Biochemist: The target is DNA polymerase V subunit UmuD from Chryseobacterium: MEDGNLEIFKLDSAGSLILKPLNESLKAGGYGSFPSAALDFPDDSIDFLKLLVKDPITTFPGRISGDSLKDIGVLDGDWCLIQKGIEAKPNDIVAAIIENQFFIKRFKPKYDDNNKLQELKLNSENPDFSNFDINDETEFFLWGVVTWTFRNWRKL

The starting nanobody, numbered sequentially, is: QVQLVETGGGLVQPGGSLKLSCAASGSISSFLSVGWYRQAPGKQRELVATMYRTYSTTSEDSVKGRFTISRDNAKNTVYLQMNSLKPEDTAVYYCNAGKRFGSSGDYWGQGTQVTVSS

Predicted structure:
């Protein structure tokens, strides 16, 4: 069994980050024709945290280690956001507990003709890593769905 | 052997609510899955919602946000809370439980009628 590759954290801040569109006149290289008071965007603002985090109580940051998802561009040291309380769909990336360790994996259910779960696999996206075949006796819990990944391009 | 008995069906107006109950004659905590299916006249039985012991709840897209499956292991009962009911929800609702992956060896109730009309 590979070691767990996901460390979970808790959101503790209620702050906001408001996004404002850049002014079109900056693309034109000057001040020449600023629109009037419409350049003040309080009604058009985007809260960046609300774009990413729909419910802070059920959203959890995660830190990814290792290369098991390398082929989809998720690398060692990447961060993710994990949403609890939503239904995982086939091919989602999920946070799962397997044998008391956290993993980030591709969710691969198969359903029979009655839409009952017939087979469940949790796949790596790297041929050097094992897939998990989940059966009736596996200690397994689907903890949440990964909604975003982030990479700090300045880290060494 | 486990027997499943559904109750709580009936006639309800559009926009109304019902809570279906499924009482099991044995312990439901040993089941891998519990769930609800429905069958409208002239149609095939379709999944409404399933709850897996080791896996989160799944539900059919047309009922998402309106129907909630739950269970009480101490009472050996599975529930389906049905809100914002529409005429297209009219069907016989069946309780289902399984100890294994797949449908082999599943237990089914006899069904309870839900009718949504004004």
């Amino acid at each position: 069994m590979e070691d767990g590759n996901l460390e979970i954290f808790k959101l503790d801040s209620a702050g906001s980050l408001i996004l404002k569109p850049l002014n079109e006149s900056l693309k034109a290289g000057g001040y020449g024709s600023f629109p009037s008071a419409a350049l003040d965007f309080p009604d058009d603002s985007i809260d960046f945290l609300k774009l990413l985090v729909k419910d802070p109580i059920t959203t959890f940051p995660g830190r990814i280690s290792g290369d098991s998802l390398k082929d989809i561009g998720v690398l060692d040291g990447d961060w993710c956001l994990i949403q609890k309380g939503i239904e995982a769909k086939p091919n989602d990336i999920v946070a799962a507990i397997i044998e008391n360790q956290f993993f980030i994996k591709r969710f691969k259910p198969k359903y029979d003709d009655n839409n009952k779960l017939q087979e469940l696999k949790l796949n790596s996206e790297n041929p050097d890593f094992s897939n998990f075949d989940i059966n009736d006796e596996t200690e397994f819990f689907l903890w949440g769905v990964v909604t975003w990944t982030f990479r700090n391009w300045r880290k060494l | 052997q486990v027997q499943l008995v559904e109750t709580g069906g009936g006639l309800v107006q559009p926009g109304g609510s019902l809570k279906l109950s499924c009482a099991a004659s044995g312990s439901i905590s040993s089941f891998l899955s519990v769930g609800w299916y429905r069958q409208a006249p002239g149609k095939q039985r379709e999944l409404v919602a399933t709850m897996y012991r080791t896996y989160s709840t799944t539900s059919e897209d047309s009922v998402k946000g309106r129907f909630t499956i739950s269970r009480d292991n101490a009472k050996n009962t599975v529930y389906l809370q049905m809100n914002s009911l529409k005429p297209e929800d009219t069907a016989v609702y069946y309780c289902n439980a399984g100890k294994r992956f797949g449908s082999s060896g599943d237990y089914w109730g006899q069904g309870t009628q839900v009718t949504v009309s004004s």

Structural biologist: Every structure and effect here is computed, with no experimental confirmation.

Biochemist: Rate the first step, R53N/T57A, as positive, negative, or null for affinity.

Structural biologist: Negative, the prediction says. In the nanobody's CDR2, Arg53 starts without a steady partner and Thr57 only grazes target Glu87. The variant cannot be placed reliably, so the contacts don't explain the loss.

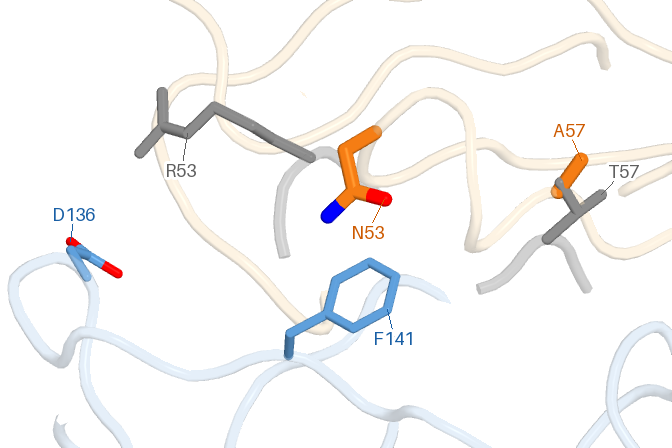
R53N/T57A overlaid on the earlier pose near target Asp136 and Phe141, with old side chains gray, new ones orange and target residues blue. Here and below, any dashes link polar atoms that lie close in one sampled model; the text follows the consensus of the predictions, so the two can differ.

Biochemist: Does D106F do anything to binding at all?

Structural biologist: Yes, it is predicted to weaken it. Asp106 in CDR3 forms a salt bridge with target Lys116. The variant's pose is uncertain, but phenylalanine cannot pair with that charge, which may explain the cost.

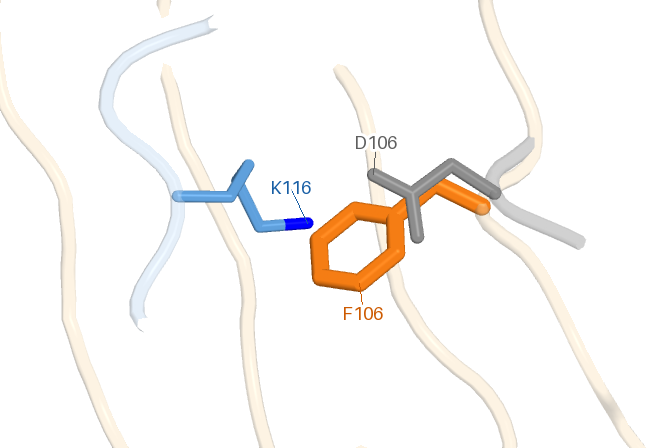
D106F overlaid on the earlier pose beside target Lys116.

Biochemist: Does T57R strengthen binding to the target?

Structural biologist: Yes, predicted binding strengthens. Where threonine only brushed target Glu87, arginine lies against target Tyr111 and hydrogen-bonds to it and to Asn115. Its reach probably helps. Elsewhere, binder Arg53 gains bonds to the target backbone, while hydrogen bonds to target Lys116 and Leu117 are lost. This becomes the parent sequence.

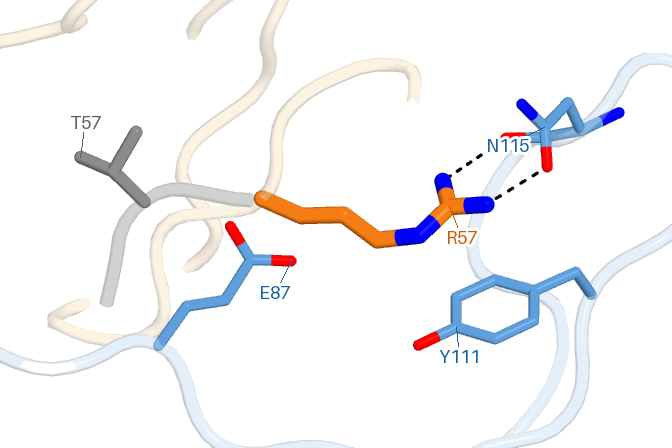
T57R with target Glu87, Tyr111 and Asn115.

Biochemist: How would you rate Y55G/G102A for affinity?

Structural biologist: Strongly negative, by prediction. Binder Tyr55 nestles against target Phe107, Leu117 and Leu142 and hydrogen-bonds to Tyr111, while binder Gly102 skims Leu117. Removing the ring plausibly uncovers that hydrophobic patch, but no dependable pose emerges, and the substitutions' effects cannot be separated.

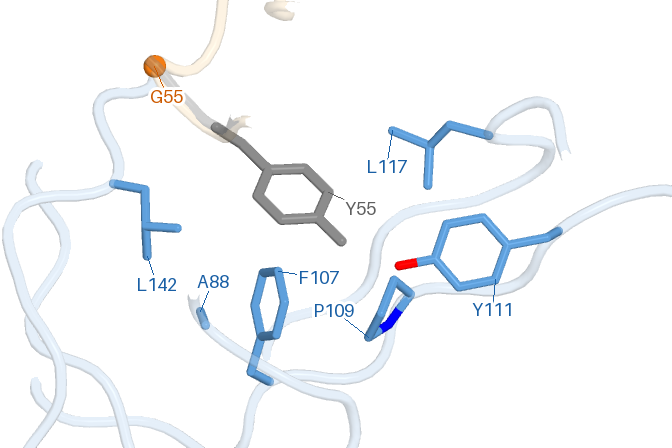
Y55G overlaid on the earlier pose among target Phe107, Tyr111, Leu117 and Leu142.

Biochemist: Does R53I affect binding at all?

Structural biologist: Yes, it is expected to weaken it greatly. Binder Arg53 now hydrogen-bonds to the backbone of target Asn135, Asp136 and Thr138 and rests on Phe140. The variant's placement is unclear, but an isoleucine side chain cannot donate those bonds.

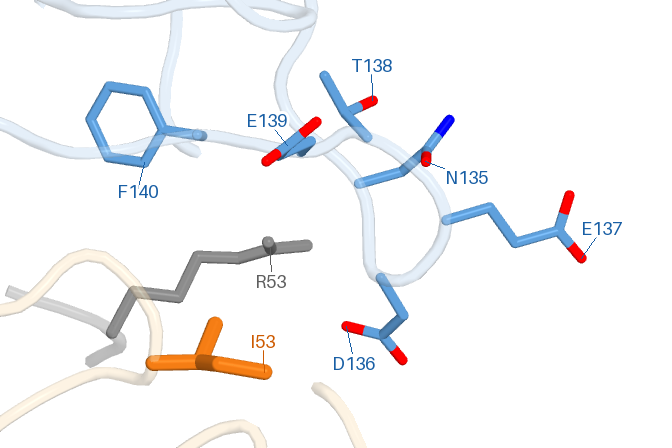
R53I overlaid on the earlier pose beside target Asn135 through Phe140.

Biochemist: Does R53K/R100G strengthen binding?

Structural biologist: Yes, modelled binding improves. Binder Lys53 keeps arginine's backbone bonds and Phe140 contact, and also leans on target Asp136. Binder position 100 hardly reaches Asp136 before or after. A flexible, positive donor seems to suit this target loop, though either substitution could be responsible. Both enter the parent sequence.

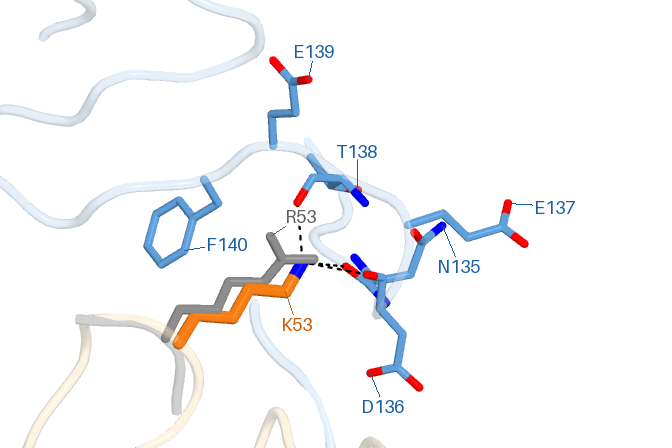
R53K beside target Asn135 through Phe140.

Biochemist: Is T54F/R57F positive, negative, or null?

Structural biologist: Negative, as computed, and the pose shifts. Binder Phe54 trades threonine's contact with target Phe141 for Leu117, Leu120 and Phe140, still bonding to the Leu142 backbone. Binder Phe57 lies along target Gly85, Ile86 and Glu87, giving up arginine's hold on Tyr111 and Asn115. Hydrogen bonds to target Asn135 and Asp136 also go, so the new packing may not repay the polar losses.

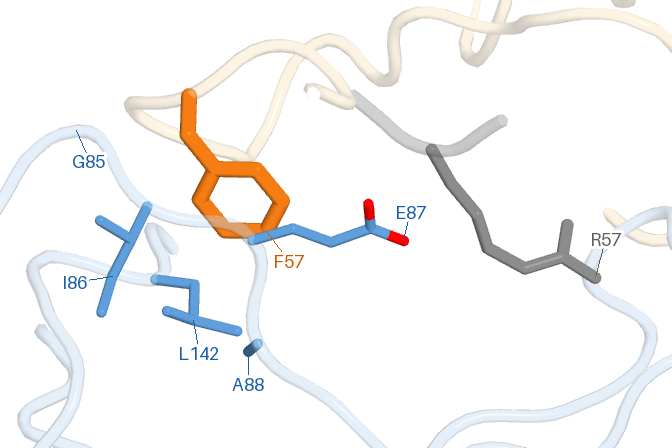
R57F near target Gly85, Ile86 and Glu87, with the old binder overlaid on the new pose.

Biochemist: Does S56M do anything to binding?

Structural biologist: Not really, it's predicted to be neutral. Either side chain at this CDR2 position only skims target Glu87. Binder Ser103 gains a hydrogen bond to target Asn114 without evident benefit, and the parent sequence keeps Ser56.

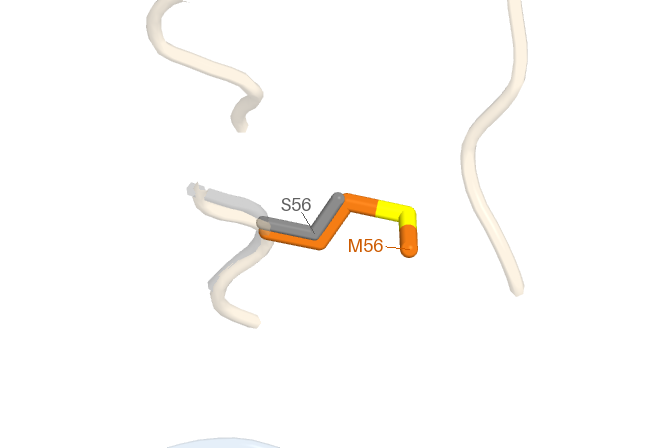
S56M, with no target residue close enough to draw.

Biochemist: Does F101M strengthen binding?

Structural biologist: Yes, in the prediction it does. In CDR3, Met101 retains phenylalanine's contacts with target Leu117, Gln118 and Glu119, drops Leu120, Ile134 and Asn135, and bonds through its backbone to Asp136. Binder Ser103 also bonds to target Asn114. A flexible side chain may let the loop settle better. Met101 joins the parent sequence.

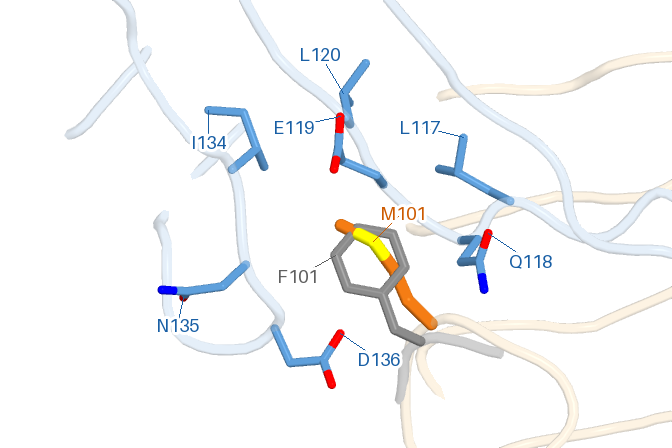
F101M between target Leu117 through Leu120 and Ile134 through Asp136.

Biochemist: Rate Y52R for affinity.

Structural biologist: The prediction is sharply negative. Tyr52 in CDR2 sits against target Leu117 and hydrogen-bonds to Asp136 and the Asn135 backbone. Arginine yields no trustworthy pose. I infer that the ring's shape and hydroxyl matter more than a positive charge near Asp136.

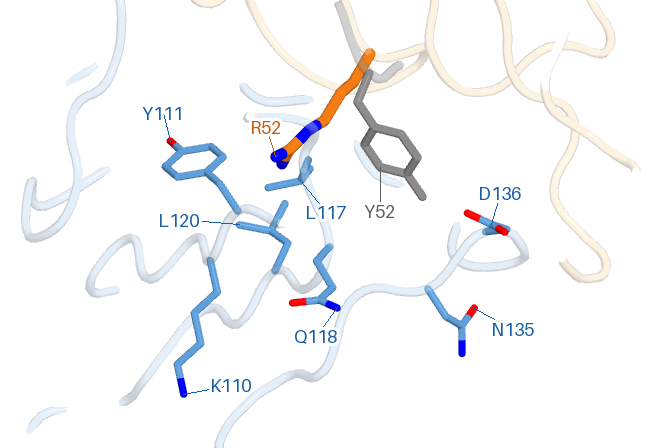
Y52R overlaid on the earlier pose near target Leu117, Asn135 and Asp136.

Biochemist: Does M101Y change binding at all?

Structural biologist: Yes, modelled binding weakens. Tyrosine keeps target Leu117 and bonds to the Ile134 backbone, but loses methionine's contacts with Gln118, Glu119 and Asp136. Binder Asn96 and Gly102 lose their hydrogen bonds too. Since phenylalanine also trails methionine, a rigid ring may fit less well here.

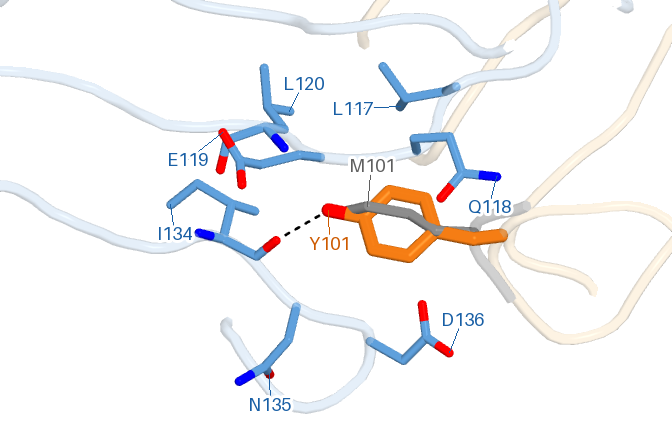
M101Y with target Leu117 through Leu120 and Ile134 through Asp136.

Biochemist: Does G98A strengthen binding?

Structural biologist: No, predicted binding stays about the same. Neither residue at this CDR3 position steadily engages the target. Some contacts with target Lys116 fade elsewhere, at no apparent cost. The parent sequence keeps Gly98.

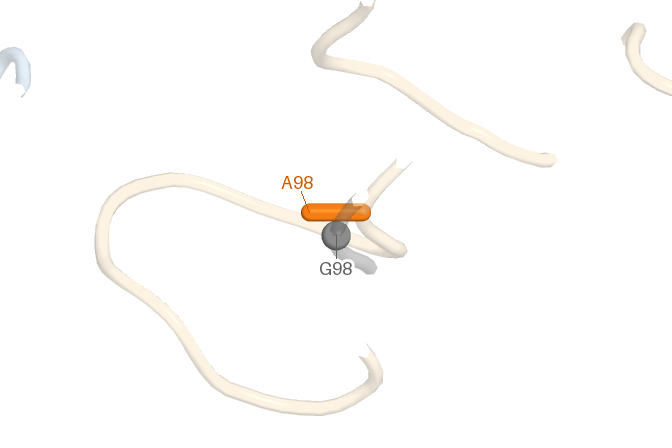
G98A, with no target residue near enough to show.

Biochemist: Positive, negative, or null for G102P?

Structural biologist: Null is the expectation. The backbone of binder Gly102 bonds to target Lys116 and Leu117, whereas proline, lacking an amide hydrogen, merely brushes Leu117 and Gln118. Binder Asn96 and Ser103 also lose bonds, while Met101 gains contact with target Leu120. The contacts don't readily explain this tolerance. Glycine stays.

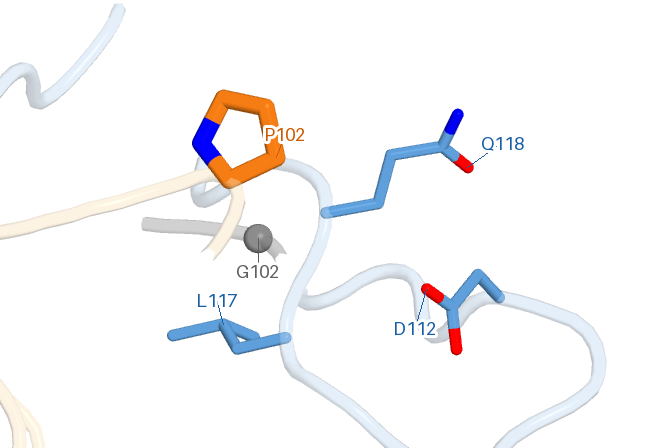
G102P near target Asp112, Leu117 and Gln118.

Biochemist: Does S59T/N96E do anything to binding?

Structural biologist: Yes, it is predicted to strengthen it. Binder Ser59 had no steady partner, but Thr59 rests against target Asn115 and bonds to it through its own backbone. In CDR3, Glu96 turns asparagine's hydrogen bond with target Lys116 into a salt bridge. Binder Lys64 also pairs with target Glu87, while other contacts around Lys116 rearrange. Charge pairing and added packing could each help, and both substitutions are carried forward.

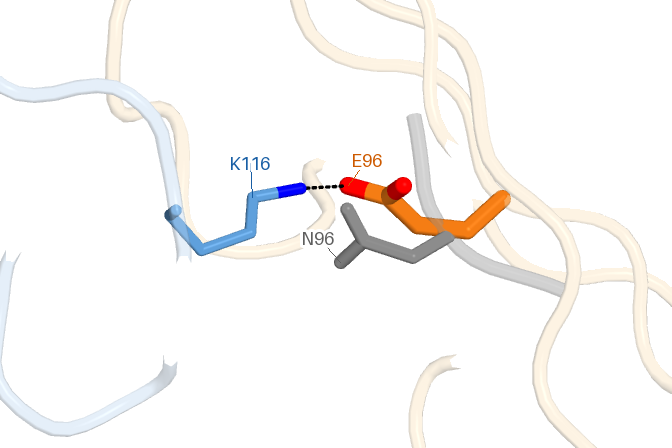
N96E beside target Lys116.

Biochemist: Does Y52P/T58V strengthen binding?

Structural biologist: No, computed binding gets far weaker, with no reliable placement. Proline removes the binder tyrosine that engages target Leu117, Asn135 and Asp136. Valine removes the hydroxyl of binder Thr58, which bonds to target Glu87. Either loss could hurt, and this step cannot tell them apart.

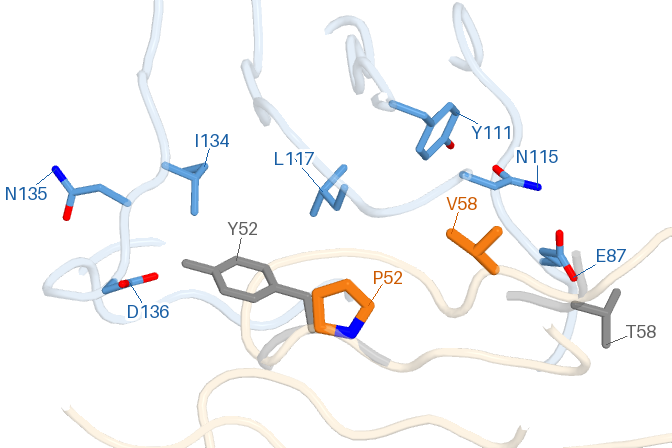
Y52P/T58V overlaid on the earlier pose near target Glu87, Leu117, Asn135 and Asp136.

Biochemist: Which design comes out best?

Structural biologist: The one carrying R53K/T57R/S59T/N96E/R100G/F101M, with a confidently modelled interface and far better predicted binding than the start: QVQLVETGGGLVQPGGSLKLSCAASGSISSFLSVGWYRQAPGKQRELVATMYKTYSRTTEDSVKGRFTISRDNAKNTVYLQMNSLKPEDTAVYYCEAGKGMGSSGDYWGQGTQVTVSS

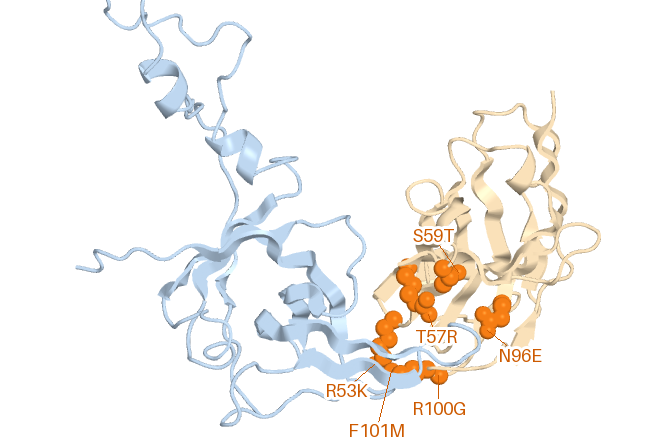
The final complex, with the target pale blue, the binder pale orange and side chains that differ from the start as orange spheres.

Biochemist: What does this target want from a binder?

Structural biologist: In CDR2, the predictions favor tyrosines at 52 and 55, combining hydrogen bonds with packing around target Leu117. They also favor long, positive donors: lysine or arginine at 53 for the target backbone around Asp136, and arginine at 57 for target Tyr111 and Asn115. Threonines at 58 and 59 meet target Glu87 and Asn115.

In CDR3, they favor methionine over an aromatic ring at 101, and acidic side chains at 96 and 106 near target Lys116. The evidence for 55, 58, 59 and 96 comes only from paired substitutions.

The changes at 56, 98 and 102 alone offer no predicted gain. The predictions argue against replacing those tyrosines, shortening the donors, or putting hydrophobic side chains where the target offers charges and hydrogen bonds.